# Antibody mutations against a DsrE family protein

The target, a DsrE family protein: MKALIFVTENHLSANVQWQYDRVMALLSYDYDVSLVFMNEGVSQLQSKMWNILGLMEVNQVYVFESGNELNTRLEYEVITISEIKELIAQVDIVI

The starting antibody Fv, numbered sequentially along each chain: VH: DVQLQESGPSLVKPSQTLSLTCSVTGDSFTSNRISWIRKFPGNRLEYMGFVSYFGRTNYNPSLKSRISITRDTSKNQYYLDLNSVTTEDTATYYCANRQLGYWGQGTLVTVSA VL: DIVLTQSPATLSVTPGNSVSLSCRASQSIDIRLHWYQQKSHESPRLLIKYASILVSGIPSRFSGSGSGTDFTLSINSVETEDFGMYFCQQSYNQPYTFGGGTKLEIK

Backbone model:
């Protein structure tokens, strides 16, 4: 099963922990998880909360519309709106 | 389950372009990053670079003026071009997945006049 | 580039004995060090990832340790199929680099 997760809220948002726990649950069920960080959600990537993904070999880490190099140890790829559309077409669920 | 296989000419003349193909089967979209690695006579391994699912590349700076890594998504094939070769480019060439856990069998390319 | 120095260059061992192979990095690479085996006429085979994580399907006699700059691959009770070349590889910075290798041979 393939899941695509949009991370849009900053690391201080009340919903961050629930989204994090949901992603961890999907990984425990052997889902192929991809994350797209955008808008204020980029702060979650820079806060290091997602660094565990590297050790779990979750390498489908994308950033939309970032002009600046981000302070993170995670490898990420900057993607376009058309590439987001392509990802959506390839996955089984979008969250 | 990913399987990779390199193909291309085994002999290339100096100053020409070395061109190889990596054919990939059994992949998922999560493993769509292909690296090229070569092994010189004497057992030295060199990481050459990669291309991502979306076509973004990262090349070893030692090769960046001569190397091109591309892909054709319709054929699930990945390509290595190395320009202006010399005898020092004689090596066994491998393609591998993102984690370098799956490698092709390798193809020996000899650069000789 | 990050230089990985493997020692010894050649290691002779009698089957049944245990060995350790060393890999030293020119700068700290945290735990981003991986170990490969390559036998004659074969492609490299990933044994250990992230310094200490055994890859699925690899025999438990293989283990890895270390962090920072000093890393060790250990083989307990070497078997005849274990002889060949062993390489370390770092994934801390691009370009990825490999060590020069250790040849494990029968004594």

All structures and binding outcomes here come from computation, not from experiment.

## Heavy-chain Tyr53 to Lys and Phe54 to Ile, light-chain Tyr92 to Ser

After these mutations, is the antibody predicted to bind more or less avidly? Far less avidly, it seems. Originally, Tyr53 hydrogen-bonds to target Glu86 and Gln90, Phe54 rests against a patch including target Tyr62, Ile79 and Leu87, and Tyr92 holds target Arg73. The variant cannot be placed reliably, and no single mutation can be blamed.

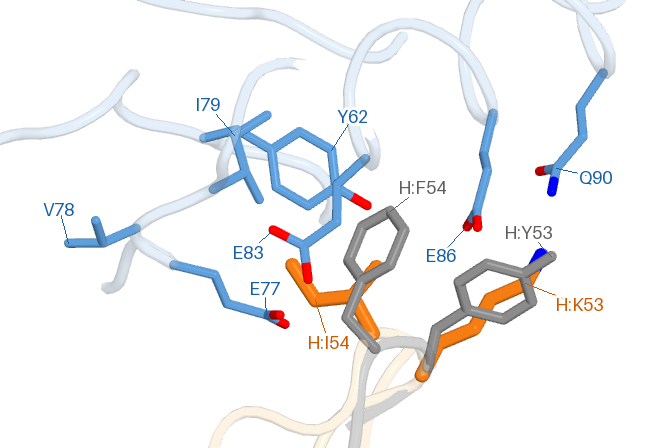
Heavy-chain Tyr53 to Lys and Phe54 to Ile, old side chains gray and new orange, with target residues including Tyr62, Ile79 and Glu86 in blue. Here and below, any dashes link polar atoms that lie close in one sampled model; the text counts only contacts that most of the models share.

## Light-chain Tyr92 to Pro and Tyr96 to Phe

Does this pair enhance predicted binding? No, it reduces it. Tyr92's backbone hydrogen bond to target Arg73 disappears, as does Tyr96's bond to target Glu75, phenylalanine having no hydroxyl. Both replacements merely graze the target.

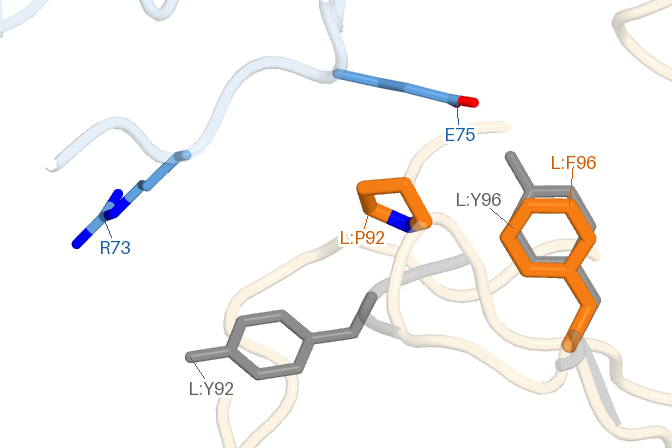
Light-chain Tyr92 to Pro and Tyr96 to Phe near target Arg73 and Glu75, with the old binder overlaid on the new pose.

## Heavy-chain Phe54 to Leu

Is the Leu54 variant expected to bind less well than the working design? Yes, far less well. No dependable binding arrangement emerges. Leucine is hydrophobic too, so the patch around target Tyr62, Ile79 and Leu87 probably needs the ring's breadth.

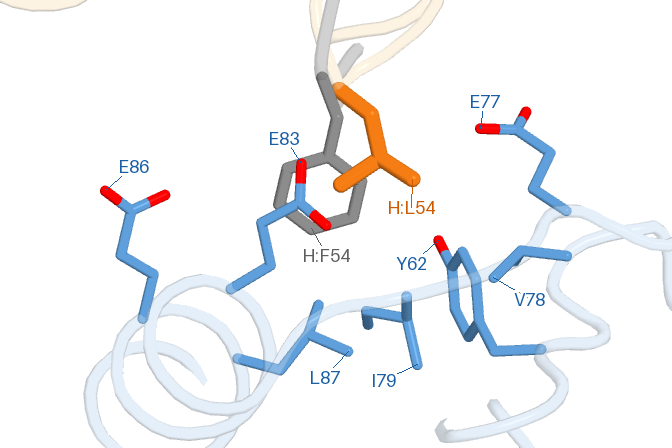
Heavy-chain Phe54 to Leu among target Tyr62, Ile79 and Leu87.

## Heavy-chain Phe29 to Asp

How does the Asp29 variant compare with the working design in predicted affinity? It matches closely, and is not kept. Packing against target residues including Leu87 and Val91 gives way to a like-charge approach to target Asp32, while heavy-chain Thr30 gains contact with target Gln90. The contacts do not explain why this costs so little.

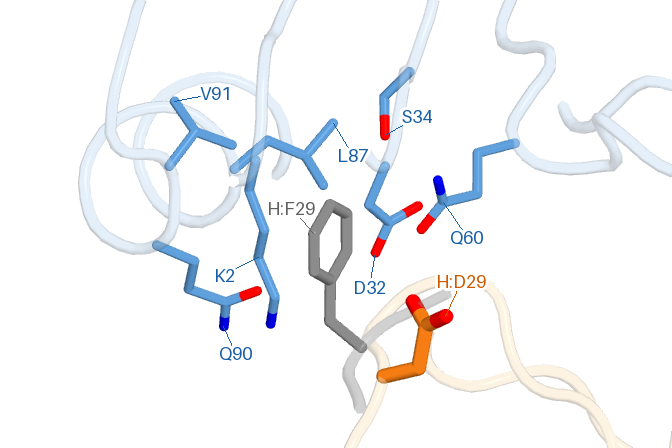
Heavy-chain Phe29 to Asp near target Asp32, Leu87 and Val91.

## Light-chain Arg32 to Asp

In which direction does Arg32 to Asp push modelled binding? Upward, and this becomes the working design. Arg32 sits close to target Arg73, so relief of charge repulsion is the likely reason. Asp32 itself makes no lasting contact here, though heavy-chain Arg98 gains a hydrogen bond to target Asn59's backbone.

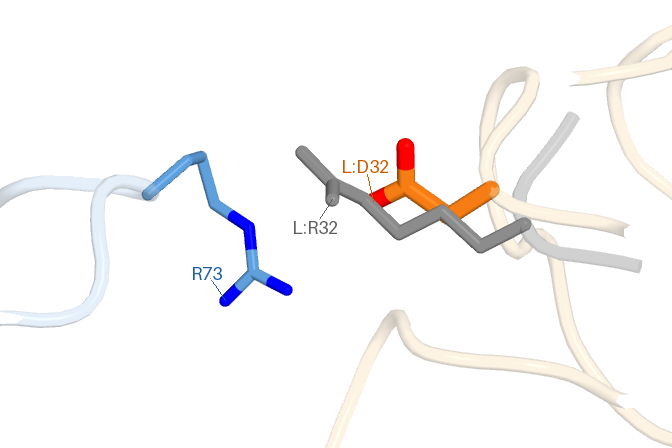
Light-chain Arg32 to Asp beside target Arg73.

## Heavy-chain Phe54 to Gly, light-chain Tyr50 to Trp

Is this pair's effect on computed affinity positive, negative or null? Strongly negative. Glycine removes the ring lying on target Tyr62 and Ile79, while tryptophan enlarges a residue touching target Gly54 and Leu55. The resulting complex is too uncertain to interpret, but the leucine trial makes the missing ring a suspect.

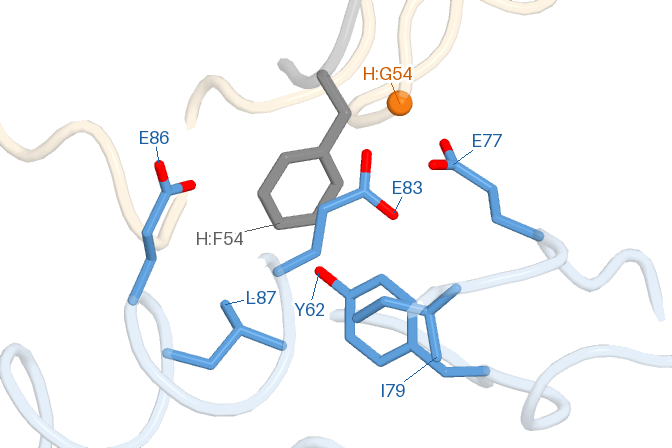
Heavy-chain Phe54 to Gly with target Tyr62, Ile79 and Leu87.

## Heavy-chain Tyr53 to Phe, light-chain Lys49 to Arg

After these mutations, does the modelled antibody bind more or less avidly? Less avidly, it seems. Without its hydroxyl, position 53 loses hydrogen bonds to target Glu86 and Gln90. Framework Arg49 keeps the salt bridge to target Glu57 and bonds to target Leu55's backbone. Either mutation could be responsible.

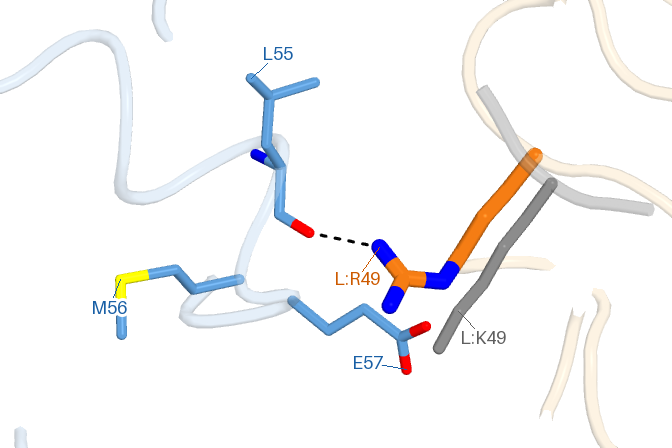
Light-chain Lys49 to Arg beside target Leu55, Met56 and Glu57.

## Heavy-chain Ser52 to Tyr

Does Ser52 to Tyr enhance computed binding? No, it weakens it. Tyrosine lies along target Glu75, Tyr76 and Glu77 and bonds to the backbone there, but gives up serine's hydrogen bond to Glu77. Heavy-chain Tyr53 and Arg56 also lose contacts, suggesting that the bulk disturbs this loop, CDR-H2.

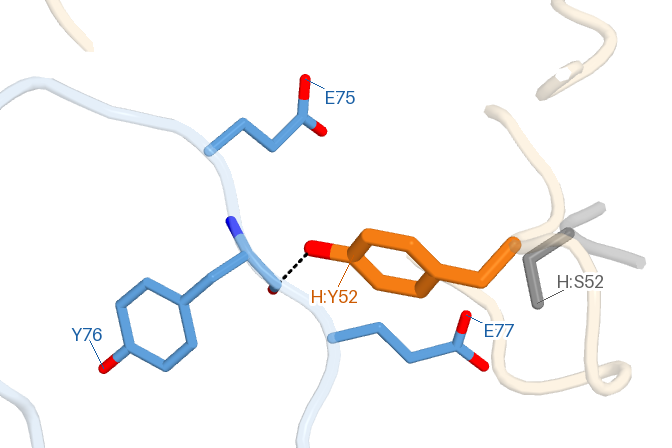
Heavy-chain Ser52 to Tyr along target Glu75, Tyr76 and Glu77.

## Heavy-chain Ser52 to Thr and Gly101 to Ser

Is this variant predicted to bind less well than the working design? No, better, and both mutations are kept. Thr52 preserves the hydrogen bond to target Glu77 and adds packing, plausibly through its extra methyl group. Position 101 has no stable target contact before or after, though an indirect contribution remains possible.

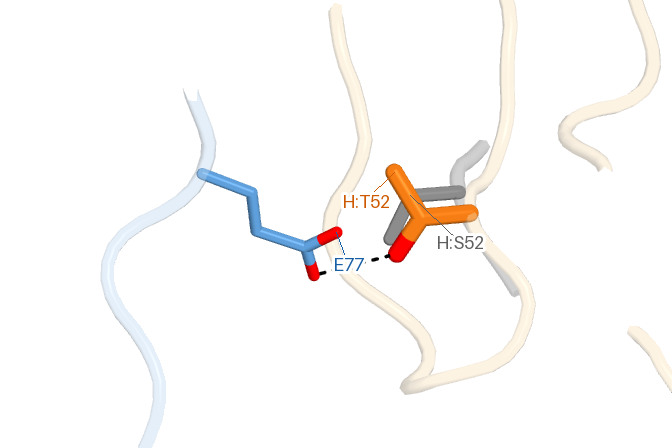
Heavy-chain Ser52 to Thr beside target Glu77.

## Heavy-chain Phe29 to Tyr and Arg33 to Tyr

How does this variant's expected affinity compare with the working design's? It falls far short. Position 29 goes from glancing contacts to leaning on target Asp32. Tyr33 forfeits arginine's salt bridge to target Glu75 and finds no steady replacement, which may be the greater cost.

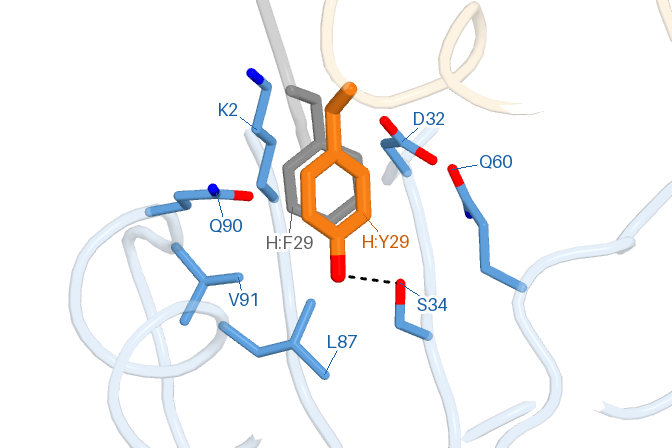
Heavy-chain Phe29 to Tyr near target Lys2, Asp32 and Gln90.

## Heavy-chain Ile34 to Thr

Which way does Ile34 to Thr push predicted binding? Upward, so it joins the working design. Neither residue steadily touches the target, but the antibody shifts. Heavy-chain Ser28 gains hydrogen bonds to target Asp32 and Gln60, and the backbone of heavy-chain Asn32 bonds to target Asn59, although heavy-chain Tyr53 loses its bond to target Glu86. The benefit seems indirect, through a repositioned CDR-H1.

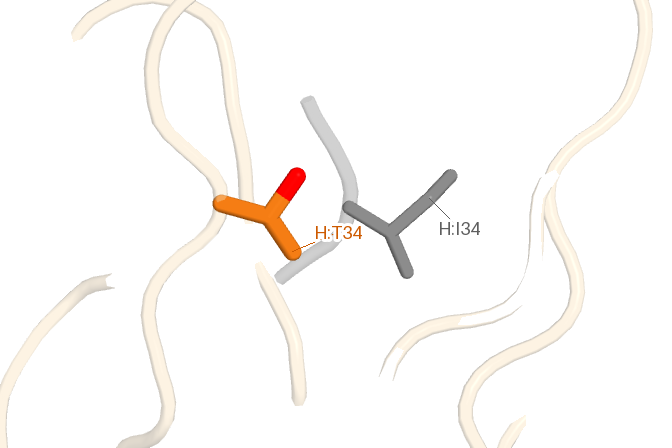
Heavy-chain Ile34 to Thr, with no target residue near enough to draw.

## Heavy-chain Asn32 to Gln, light-chain Asp32 to Tyr and Tyr50 to Thr

Is their combined effect on modelled affinity positive, negative or null? Negative. The longer Gln32 loses asparagine's hydrogen bonds to target Asn59 and Val61. Tyr32 removes the salt bridge that light-chain Asp32 by now makes with target Arg73, and Thr50 still meets target Leu55 but no longer Arg73. Any of these losses may matter.

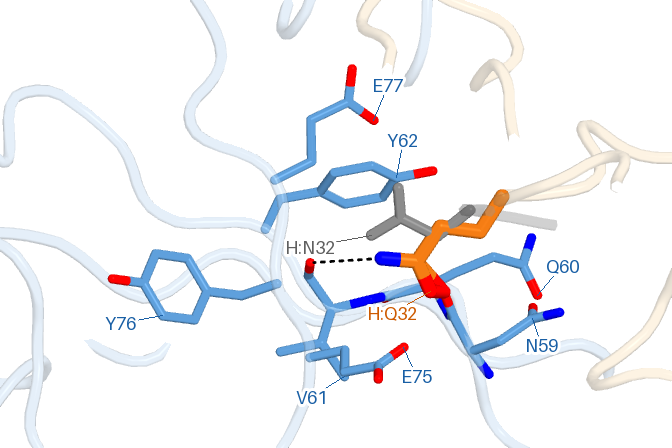
Heavy-chain Asn32 to Gln near target Asn59, Gln60 and Val61.

## Heavy-chain Thr30 to Leu, light-chain Gln94 to Lys

With this pair, is binding expected to be more or less avid? Less avid. Leu30 drops threonine's hydrogen bonds to target Ser34 and Tyr62 and only brushes the surface, while neighbouring bonds to target Asn59 and Gln60 vanish. Lys94 adds just a faint contact with target Glu75, where glutamine has no steady partner.

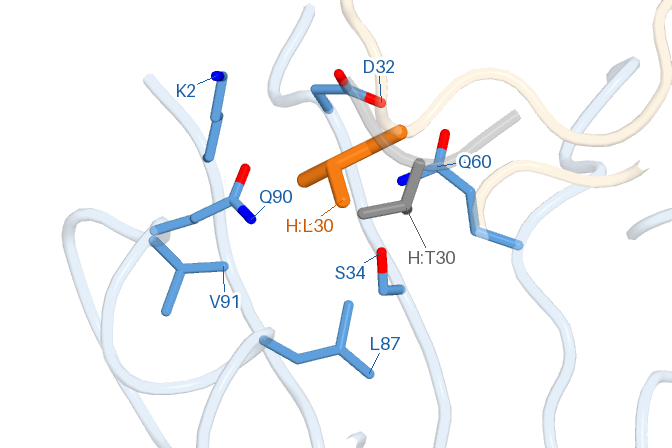
Heavy-chain Thr30 to Leu near target Lys2, Ser34 and Gln90.

## Heavy-chain Thr30 to Leu, Arg33 to Phe and Gln99 to Gly

Does this trio enhance predicted binding? Yes, greatly, and all are carried forward. Leu30 trades hydrogen bonds for packing against target Lys2 and Gln90. Phe33 gives up the salt bridge to target Glu75 and lies across Glu75, Tyr76 and Glu77. Gly99 withdraws from Glu75, perhaps making room for that ring. Leu30 and an aromatic residue at 33 each appear in earlier losing trials, so the combination may be what counts.

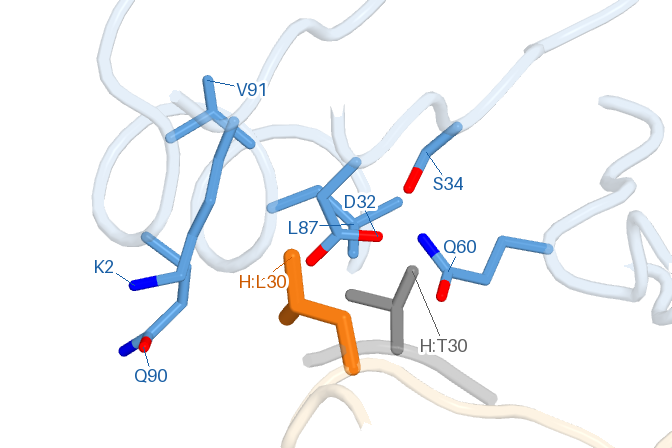
Heavy-chain Thr30 to Leu with target Lys2, Leu87 and Gln90.

## Heavy-chain Ser28 to Val and Thr52 to Leu, light-chain Asp30 to Pro

Is this variant computed to bind less well than the working design? Yes, much less well. Val28 loses hydrogen bonds to target Asp32 and Gln60, Leu52 touches target Glu77 without bonding to it, and Pro30 loses a salt bridge to target Arg73. Stripping these polar groups together probably explains the drop.

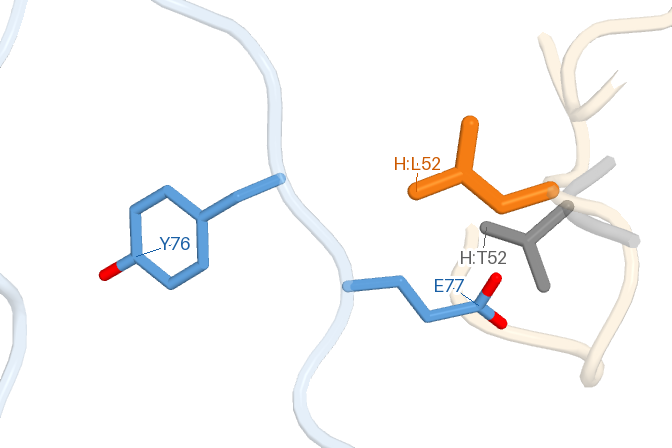
Heavy-chain Thr52 to Leu beside target Tyr76 and Glu77.

## What does this target want from a binder?

The best design, predicted to bind far better than the start, combines light-chain Arg32 to Asp with heavy-chain Thr30 to Leu, Arg33 to Phe, Ile34 to Thr, Ser52 to Thr, Gln99 to Gly and Gly101 to Ser.

Its sequence: VH: DVQLQESGPSLVKPSQTLSLTCSVTGDSFLSNFTSWIRKFPGNRLEYMGFVTYFGRTNYNPSLKSRISITRDTSKNQYYLDLNSVTTEDTATYYCANRGLSYWGQGTLVTVSA VL: DIVLTQSPATLSVTPGNSVSLSCRASQSIDIDLHWYQQKSHESPRLLIKYASILVSGIPSRFSGSGSGTDFTLSINSVETEDFGMYFCQQSYNQPYTFGGGTKLEIK

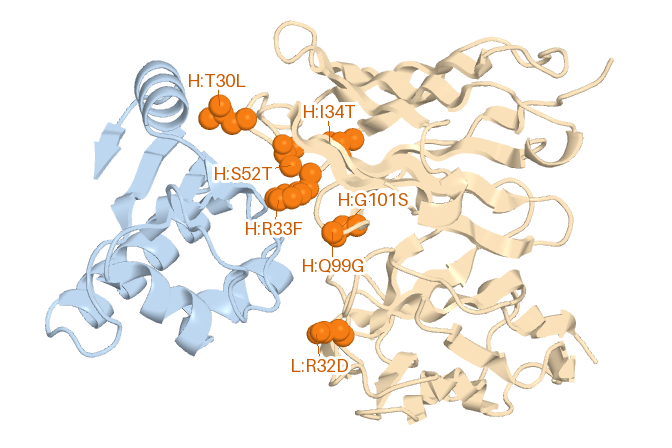
The final complex, target pale blue and antibody pale orange, with mutated side chains as orange spheres.

In the heavy chain, the predictions favor Phe54 against target Tyr62, Ile79 and Leu87, and a small hydroxyl-bearing residue at 52 for target Glu77, which the unmutated Arg56 also pairs with. They favor Thr34 behind the interface, short polar residues at 28 and 32 facing target Asp32, Asn59 and Gln60, and Leu30, Phe33 and Gly99 as a set.

In the light chain, they favor acidic residues at 30 and 32 around target Arg73, with Lys49 on target Glu57, Tyr50 on target Leu55 and Tyr96 on target Glu75, though most of that evidence comes from combined mutations.

They argue against a positive charge beside target Arg73, bulk at heavy-chain 52, losing the ring at heavy-chain 54, and dismissing a mutation because it fails in one combination.